Side-chain swaps in a minibinder against Peptidase E

The target was Peptidase E from Actinomycetota, or possibly one domain of it: MKRILATSGGFIPGPVQQSARLGSMLLEALASTGKTRPRVCLVLTASGDPADYYALSYEAFNAAGCDVTQLKLFPQPSADPFERLEGSDLVWVGGGSVANLLALWELHNVGAAMRSAWEKGVILGGVSAGSLCWHVGATTDSYGPELQPVTNGLALLPYGNGVHYDSEAQRRPLLHSLVADGTMPEVNYATDDRIGLWYEGTDLVRVMADREYDLETGPAAYRVVRTATGVEETRLPIGDVRQ

Its site combined a tyrosine-rich helix with neighboring strands and loops, offering both nonpolar and charged surfaces.

The binder, a 94-residue minibinder, began as: SIKDELLEFAEENNLSASKLLKRIEELSDDQLQIILDVLEYMKDKGFSQSLQQGYLQMMVNDFADGNTDFSLEEYLDSVSNWSDFYDEFFNSDH

The two are predicted to dock like this:
């Protein structure tokens, strides 16, 4: 089954000072593999493959009982992308510049390797840039503090995507504008911090969160649709999505 | 020896799983020295034993599997900037 977890979250502070653990979204995704020790490949291209982000991510997945590896592209690919990604149960893509990520993935054929892994049943997931990259287009801060569109996403999912929707003021109005003017597709999904979109195939089936929140007042996802009269945004609370 | 120091560290921190200990024995002296230098720096900087254990497991497994090309300098930079990185990471919700 093809599965994607596209989030504005994933990690929570751990029980020890300056440590990290997985939030419930990732714990649920890992449980769905049915593996006692899931194999996880970290892909931190969007931030330039830094050792600190890798170490924090490694700790979180290792504490959850995963066998952890990575695919680095800096200074050059650390492995064959097809072999490394297809050999995993879950791929987790970190945040940063989605524009840099997409450019470098084009250069090294990583997008094709991600699609191949996904079609073979590897769970694809990520946060921020690692959420945006699976979609057709997105709003990004890849070029500086003024948000801009990207339209060259991998398009595994036929939607546009927004992230950090409640915490970065430009995200909502820019997404609405891009949906209205046709830059983004007809149907788009956005997430507040700590929220994730669980896709089976290309269908959004569940909104997930890093922990429990009040369903009415807490963070959520949003469906943003171009209509005949403009743009319509619908709040999607945590839980199963009814279409 | 460098190896003996790392084996003692693993034992003192209840990381005596046979896989990790066997992998430590498989590493070169150069790889073991990098790991030891990082752990000593972390201890000097007052990192928790949990984070030191995490770096030990990560580095041993990555060296044994050939999965990393991080230099000693890159590891040390990650450790020296950890507090700022951690605070920024959870403040900005990456």
């Amino acid at each position: 089954m093809k599965r994607i977890l596209a989030t504005s979250g994933g990690f929570i502070p751990g029980p020890v000072q300056q440590s990290a653990r997985l939030g419930s979204m990732l714990l649920e995704a890992l449980a769905s593999t049915g593996k006692t020790r899931p194999r996880v490949c970290l892909v931190l291209t969007a931030s330039g493959d830094p050792a600190d982000y890798y170490a924090l991510s490694y700790e979180a997945f290792n504490a959850a009982g995963c066998d952890v590896t990575q695919l680095k592209l800096f200074p050059q690919p650390s492995a064959d992308p097809f072999e490394r990604l297809e050999g995993s149960d879950l791929v987790w893509v970190g945040g940063g510049s989605v524009a840099n990520l997409l450019a470098l993935w084009e250069l090294h054929n990583v997008g094709a390797a991600m699609r191949s892994a996904w079609e073979k049943g590897v769970i694809l997931g990520g946060v921020s840039a690692g959420s945006l990259c699976w979609h057709v287009g997105a709003t990004t801060d890849s070029y500086g503090p003024e948000l801009q569109p990207v339209t060259n996403g991998l398009a595994l999912l036929p939607y546009g995507n927004g992230v950090h929707y409640d915490s970065e003021a430009q995200r909502r109005p820019l997404l609405h504008s891009l949906v209205a003017d046709g830059t983004m597709p007809e149907v788009n999904y956005a997430t507040d911090d700590r929220i994730g979109l669980w896709y089976e195939g290309t269908d959004l089936v569940r909104v997930m969160a890093d922990r429990e929140y009040d369903l009415e007042t807490g963070p959520a996802a949003y469906r943003v649709v171009r209509t005949a009269t403009g743009v319509e945004e619908t709040r999607l609370p945590i839980g199963d999505v009814r279409q | 020896s460098i190896k003996d120091e790392l084996l003692e560290f693993a034992e003192e921190n209840n990381l005596s799983a046979s896989k990790l200990l066997k992998r430590i024995e498989e590493l070169s002296d150069d790889q073991l020295q990098i790991i030891l230098d990082v752990l000593e720096y972390m201890k000097d900087k007052g990192f928790s034993q949990s984070l030191q254990q995490g770096y030990l497991q990560m580095m041993v497994n990555d060296f044994a599997d050939g999965n990393t090309d991080f230099s000693l300098e890159e590891y040390l930079d990650s450790v020296s900037n950890w507090s700022d990185f951690y605070d920024e990471f959870f403040n900005s919700d990456h």

Every structure and binding outcome described here was computed, not measured. Each candidate was made by applying swaps to the parent sequence, the best binder up to that point. At the start, the binder met the target through helices 4 and 5 and the loop between them.

1. The first candidate was Leu51→Gln/Asp69→Glu/Tyr86→Asn. Leu51 and Tyr86 had rested on target Gln18 and Ser19, with Tyr86 also touching target Leu56 and hydrogen-bonding to the Ser19 backbone. Asp69 had grazed target Lys72. In terms of predicted binding, the swaps made the binder far inferior to the parent sequence. Gln51 kept only faint contacts, and Asn86 engaged just target Gln18. Polar replacements probably covered this loop poorly.

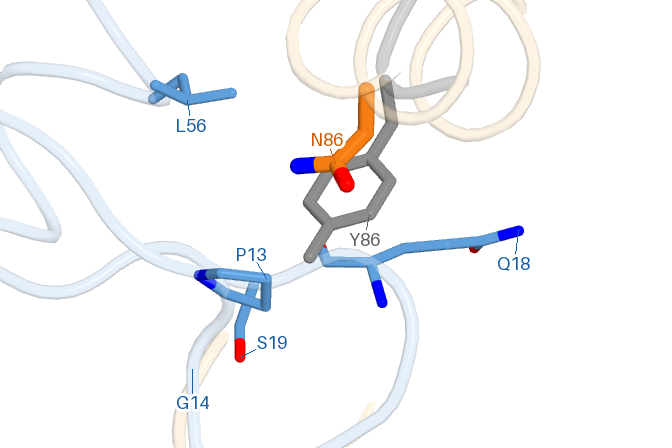
Tyr86→Asn, with the old side chain gray, the new one orange, and target residues including Gln18, Ser19 and Leu56 blue. The close-ups each come from a single predicted structure, whose polar contacts are dashed; the text follows the consensus of the predictions, so the two can differ.

2. Phe89→Asp/Phe90→Ile replaced two rings in helix 5. Phe89 had lain against target Phe11, Tyr53 and Leu56, and Phe90 against target Phe11, Ile12, Pro13 and Ala20. With these swaps, modelled binding appeared greatly diminished. Asp89 made no lasting contact, and Ile90 reached only target Pro13. A carboxylate likely suited this nonpolar patch badly.

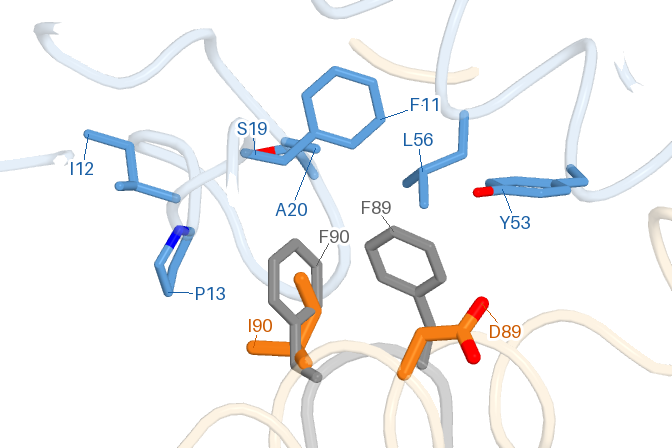
Phe89→Asp/Phe90→Ile beside target Phe11, Pro13, Tyr53 and Leu56.

3. Next came Glu74→Phe/Tyr86→Phe. Glu74 had skimmed target Ala51, while Tyr86 had hydrogen-bonded to the target's Ser19 backbone. Against the target, the pair was predicted to make a much worse binder. Phe74 settled on target Ala51, Phe86 lacked the hydrogen bond, and the binder shifted toward target Glu59. The missing hydroxyl may have helped position helix 5, although the new ring at 74 could also have moved it.

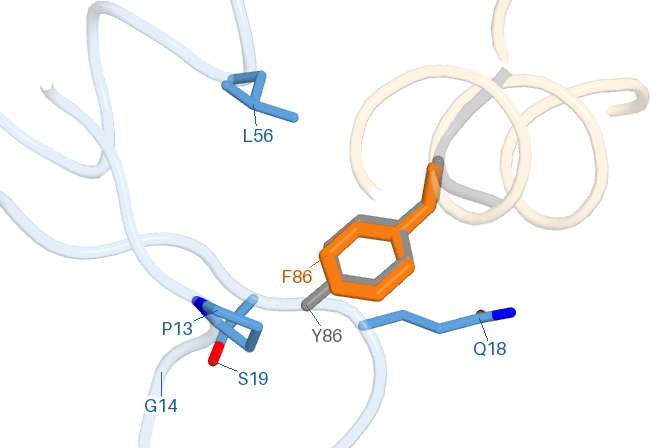
Tyr86→Phe with target Gln18, Ser19 and Leu56.

4. Ser50→Ala/Leu51→Phe/Phe90→Ile altered residues that had touched, respectively, target Val16, target Gln18 and Ser19, and the patch around target Phe11. In computed binding, this candidate fell far below the parent sequence. The binder moved, placing Ala50 on target Glu59 and Phe51 on target Ala55 and Leu56, while binder Gln57 lost its hydrogen bond to target Asn62. Ile90 again touched only target Pro13. A ring at 51 may have been too bulky for the original arrangement.

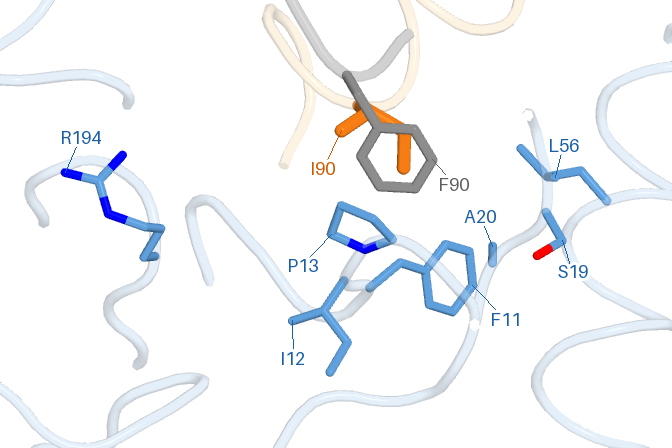
Phe90→Ile near target Phe11, Ile12, Pro13 and Ala20.

5. Met58→Ile/Trp82→Met/Tyr86→Val changed the middle of the interface. Met58 had contacted target Tyr54, Ala55 and Tyr58. Trp82 had spanned target Gln18, Asp52, Ala55 and Leu56 and, like Tyr86, hydrogen-bonded to the target's loop backbone. In the presence of these swaps, predicted binding appeared sharply reduced. The binder shifted, both hydrogen bonds disappeared, and Ile58 lay on target Ala51 and Tyr54. Methionine and valine probably could not replace rings that supplied both bulk and a hydrogen-bond donor.

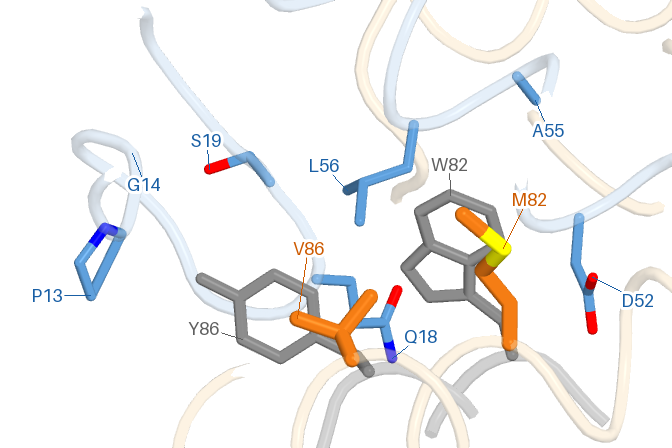
Trp82→Met/Tyr86→Val with target Gln18, Ser19, Asp52 and Leu56.

6. Asp62→Phe/Thr68→Asn/Phe70→Leu involved helix 4 and the following loop. Asp62 had hydrogen-bonded to target Tyr54, Thr68 had brushed target Gln70, and Phe70 had nestled among target Pro50, Ala51, Tyr54 and Lys72. The swaps made for a far worse predicted binder. In a shifted pose, Phe62 leaned on target Lys72, and neither Asn68 nor Leu70 held a contact. A large ring in place of the small polar residue at 62 may have forced the move.

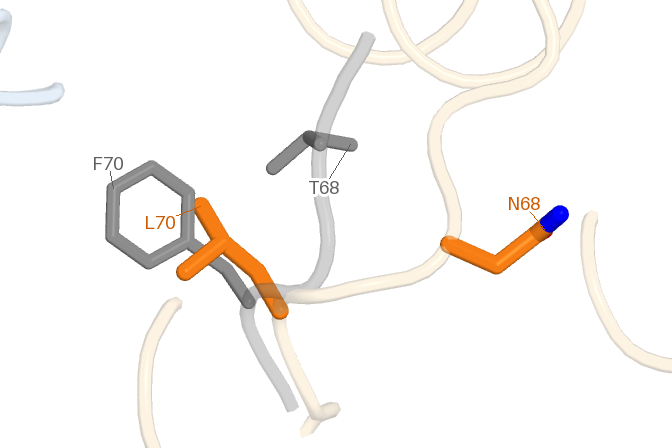
Thr68→Asn/Phe70→Leu, with the old binder overlaid on the new pose and no target residue near enough to draw.

7. Ser50→Asn/Phe70→Leu/Phe90→Asn replaced the serine on target Val16 and the rings beside target Pro50 and Phe11. For binding the target, the candidate was predicted to be inferior to the parent sequence. Asn50 still touched target Val16, but Leu70 only grazed target Ala51, Asn90 disengaged, and binder Leu51 left target Gln18 and Ser19. An amide at 90 was probably a poor match for the nonpolar patch.

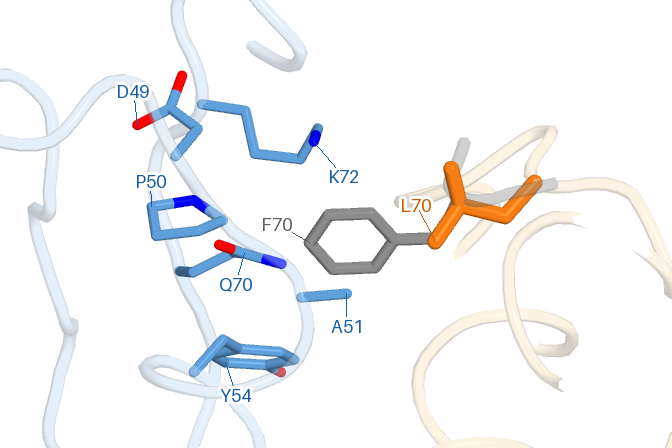
Phe70→Leu beside target Pro50, Ala51, Tyr54 and Lys72.

8. Leu51→Ile/Asp62→Ser/Asp69→Ser changed the leucine on target Gln18 and Ser19, the hydrogen-bond partner of target Tyr54, and a light contact with target Lys72. With these swaps, modelled binding appeared essentially unaffected, and the parent sequence stayed. Ile51 retained target Gln18, and Ser62 scarcely reached target Tyr54. Binder Thr68 gained contact with target Gln70, while binder Asn67 lost its bond to target Thr69. The hydrogen bond from position 62 therefore seemed dispensable.

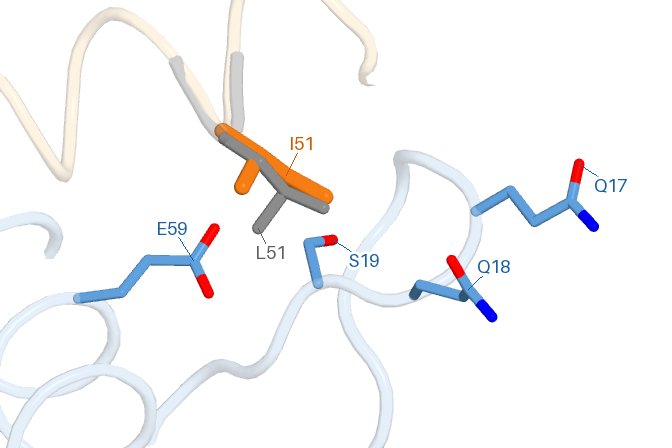
Leu51→Ile with target Gln17, Gln18, Ser19 and Glu59.

9. Phe70→Ile/Glu74→Lys exchanged the ring among target Pro50, Ala51, Tyr54 and Lys72, and the glutamate skimming target Ala51. The pair made for a roughly unchanged binder in the prediction and was not kept. Neither new residue held a contact. The binder moved, with its Ser48 and Ser50 hydrogen-bonding to target Glu59 and Asn62, respectively, which may have offset the lost packing.

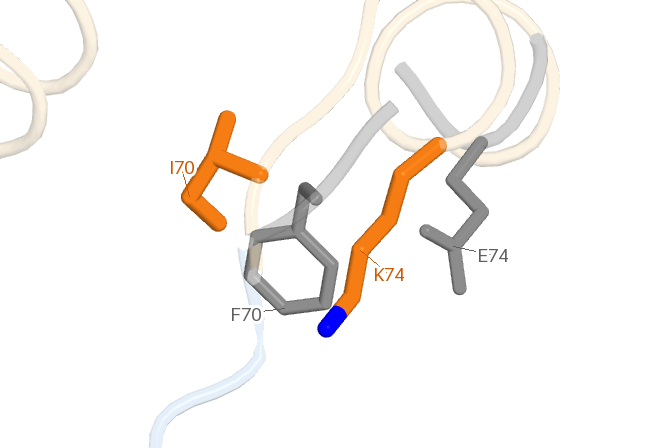
Phe70→Ile/Glu74→Lys, with the old binder overlaid on the new pose and no target residue within drawing range.

10. Asn67→Asp/Phe70→Tyr lay within the binder's loop, where Asn67 had hydrogen-bonded to target Thr69 and Phe70 had touched target Pro50, Ala51, Tyr54 and Lys72. In terms of predicted binding, the candidate was superior, and it became the parent sequence. Asp67 kept the hydrogen bond and added a salt bridge to target Arg84. Tyr70 preserved the ring's packing and hydrogen-bonded to target Gln70 and the target's Asp49 backbone. Adding polar partners with little change in shape probably helped, though neither swap was tested alone.

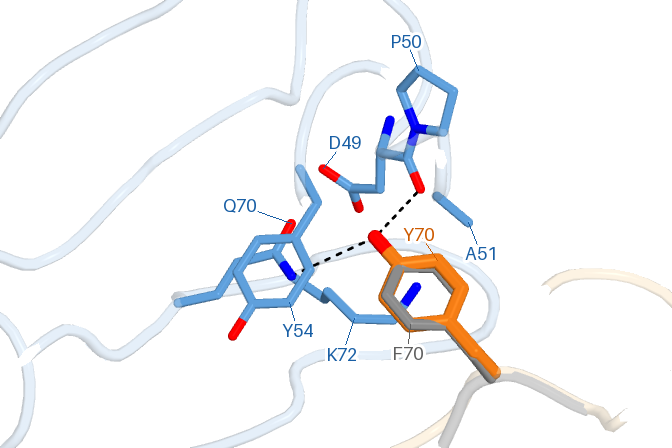
Phe70→Tyr among target Asp49, Pro50, Tyr54, Gln70 and Lys72.

11. Ser48→Ile/Asn61→Trp/Asp93→Trp followed. Ser48 had brushed target Val16, Asn61 had hydrogen-bonded to target Tyr58, and the Asp93 backbone had bonded to target Arg194. In the presence of these swaps, computed binding appeared greatly diminished. The binder could not be placed reliably, so no contacts were available to explain the result.

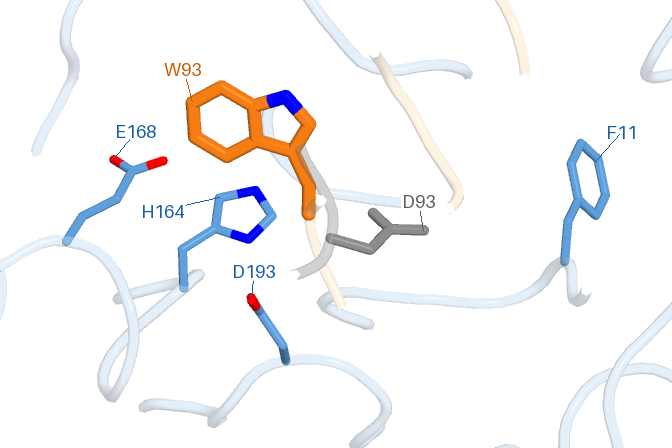
Asp93→Trp, with the variant overlaid on the earlier pose near target Phe11, His164, Glu168 and Asp193.

12. Gln57→Asn/Trp82→Met/Phe90→Val shortened the hydrogen-bond partners of target Asn62 and the target's Gln18 backbone, along with the side chain on target Phe11. Against the target, this made for a much worse predicted binder. Both hydrogen bonds vanished. Met82 touched target Asp52 and Leu56, and Val90 touched target Pro13 and Ala20. As in candidate 5, losing the indole was a plausible cause, perhaps compounded by the shorter reach of Asn57.

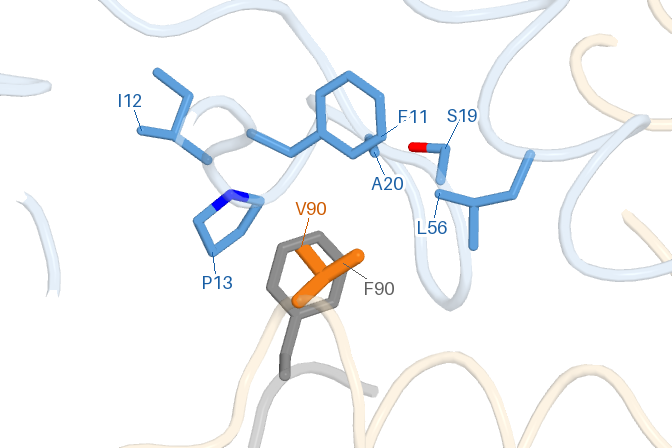
Phe90→Val near target Phe11, Pro13 and Ala20.

13. The next candidate was Asp62→Glu/Asp67→Pro/Phe85→Val. Asp62 had bonded to target Tyr54, Asp67 had paired with target Thr69 and Arg84, and Phe85 had covered target Asp52, Tyr53 and Leu56. Its expected binding was inferior to that of the parent sequence. Glu62 kept its hydrogen bond, but Pro67 lost both partners and Val85 reached only target Asp52. The losses at 67 and 85 were the likelier causes.

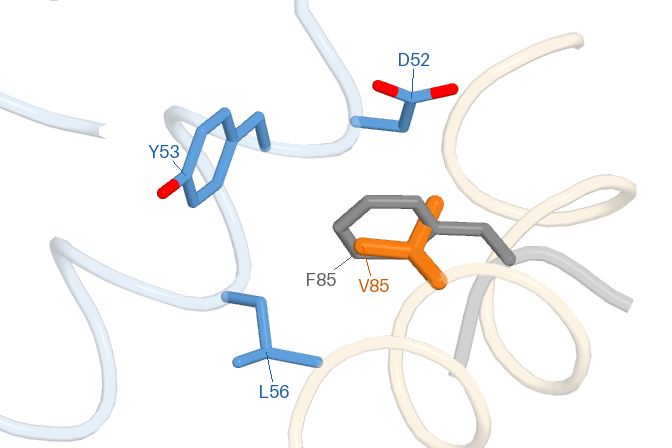
Phe85→Val with target Asp52, Tyr53 and Leu56.

14. Lys3→Ile/Phe85→Leu/Phe90→Val changed a helix 1 residue with no lasting target contact and the rings on target Tyr53 and Phe11. With these swaps, predicted binding appeared enhanced, and all three entered the parent sequence. Leu85 touched target Asp52 and Tyr53. Val90 fitted against target Phe11, Ile12, Pro13, Ala20 and Leu56, and its backbone hydrogen-bonded to target Arg194. Binder Asp69 gained a salt bridge to target Lys72, and binder Asn81 a hydrogen bond to target Asp52. Smaller nonpolar side chains may together have let helix 5 settle closer. Val90 had packed less fully in candidate 12, so its fit seemed to depend on its neighbors.

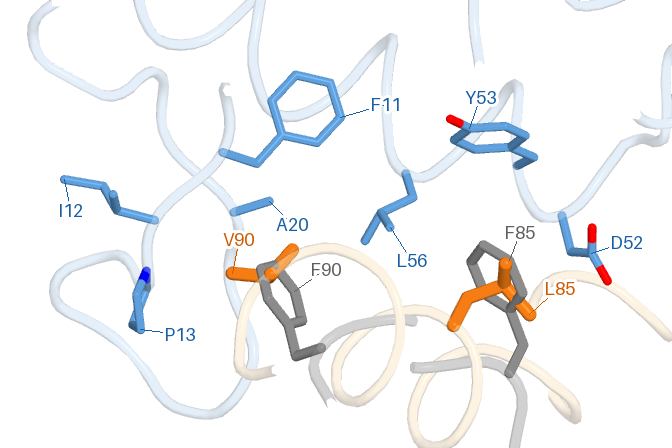
Phe85→Leu/Phe90→Val beside target Phe11, Pro13, Ala20, Asp52 and Tyr53.

15. Tyr70→Pro/Leu85→Met replaced the tyrosine bonded to target Asp49 and Gln70 and the leucine on target Asp52 and Tyr53. The pair made for about the same predicted binder and was not carried forward. Pro70 held no contact, and binder Asp69 lost its salt bridge. Met85 additionally reached target Leu56, and binder Thr68 met target Lys72, possibly compensating. As in candidate 9, a ring at 70 did not seem essential.

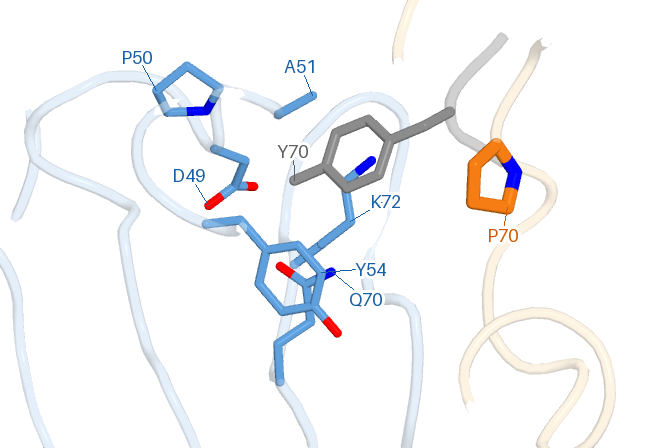
Tyr70→Pro with target Asp49, Pro50, Tyr54, Gln70 and Lys72.

16. Asp65→Glu/Phe89→Ile altered a helix 4 residue without a stable target contact and the ring then lying on target Tyr53 and Leu56. In modelled binding, the candidate was on par with the parent sequence, which was retained. Glu65 stayed unengaged, while Ile89 touched target Phe11, Tyr53 and Leu56. Set against the aspartate of candidate 2, this suggested that nonpolar character mattered more at 89 than aromaticity.

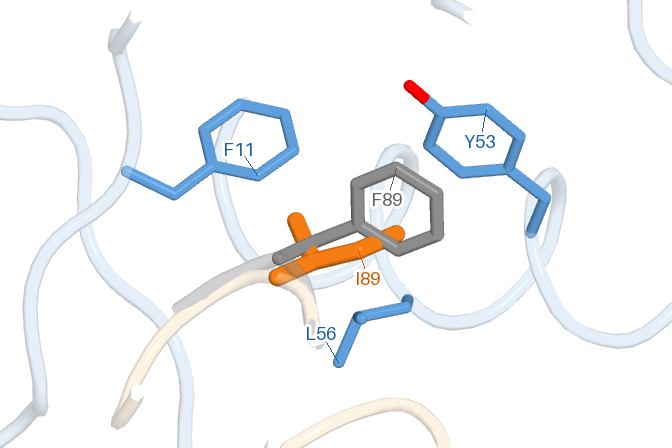
Phe89→Ile against target Phe11, Tyr53 and Leu56.

The best design overall was candidate 14, which carried Lys3→Ile/Asn67→Asp/Phe70→Tyr/Phe85→Leu/Phe90→Val and was predicted to bind better than the start: SIIDELLEFAEENNLSASKLLKRIEELSDDQLQIILDVLEYMKDKGFSQSLQQGYLQMMVNDFADGDTDYSLEEYLDSVSNWSDLYDEFVNSDH

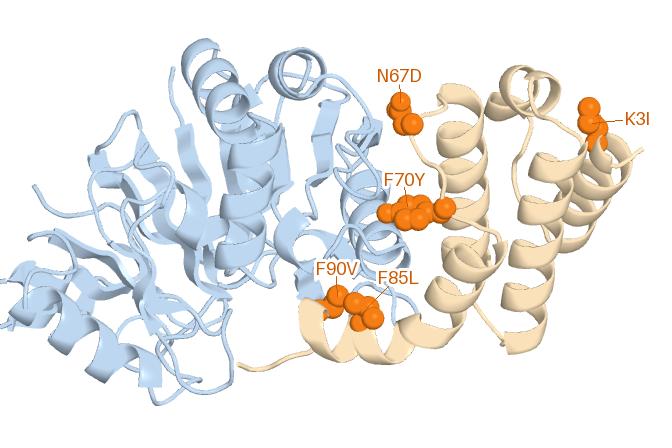
The whole final complex, with the target pale blue, the binder pale orange, and side chains that differ from the start as orange spheres.

Because swaps always came in groups, the preferences at single positions remained inferences. In binder helix 5, the predictions favored keeping Trp82 and Tyr86, large rings with hydrogen-bond donors, beside target Gln18 and Ser19. Every candidate that replaced either fared far worse. Facing the target's Phe11, Tyr53 and Leu56 surface, they favored nonpolar binder residues: leucine or methionine at 85, phenylalanine or isoleucine at 89, and valine at 90 when paired with those smaller residues at 85.

In helix 4, the favored design kept an aliphatic residue at 51, Met58 against the target helix, and Gln57 and Asn61 as hydrogen-bond partners for target Asn62 and Tyr58. In the loop, the predictions favored Asp67 facing target Thr69 and Arg84, together with Tyr70, although that ring could be lost when other contacts formed. They disfavored combinations that put charged or polar groups at 89 or 90, placed bulky rings at 51, 61 or 62, or removed the rings at 82 or 86.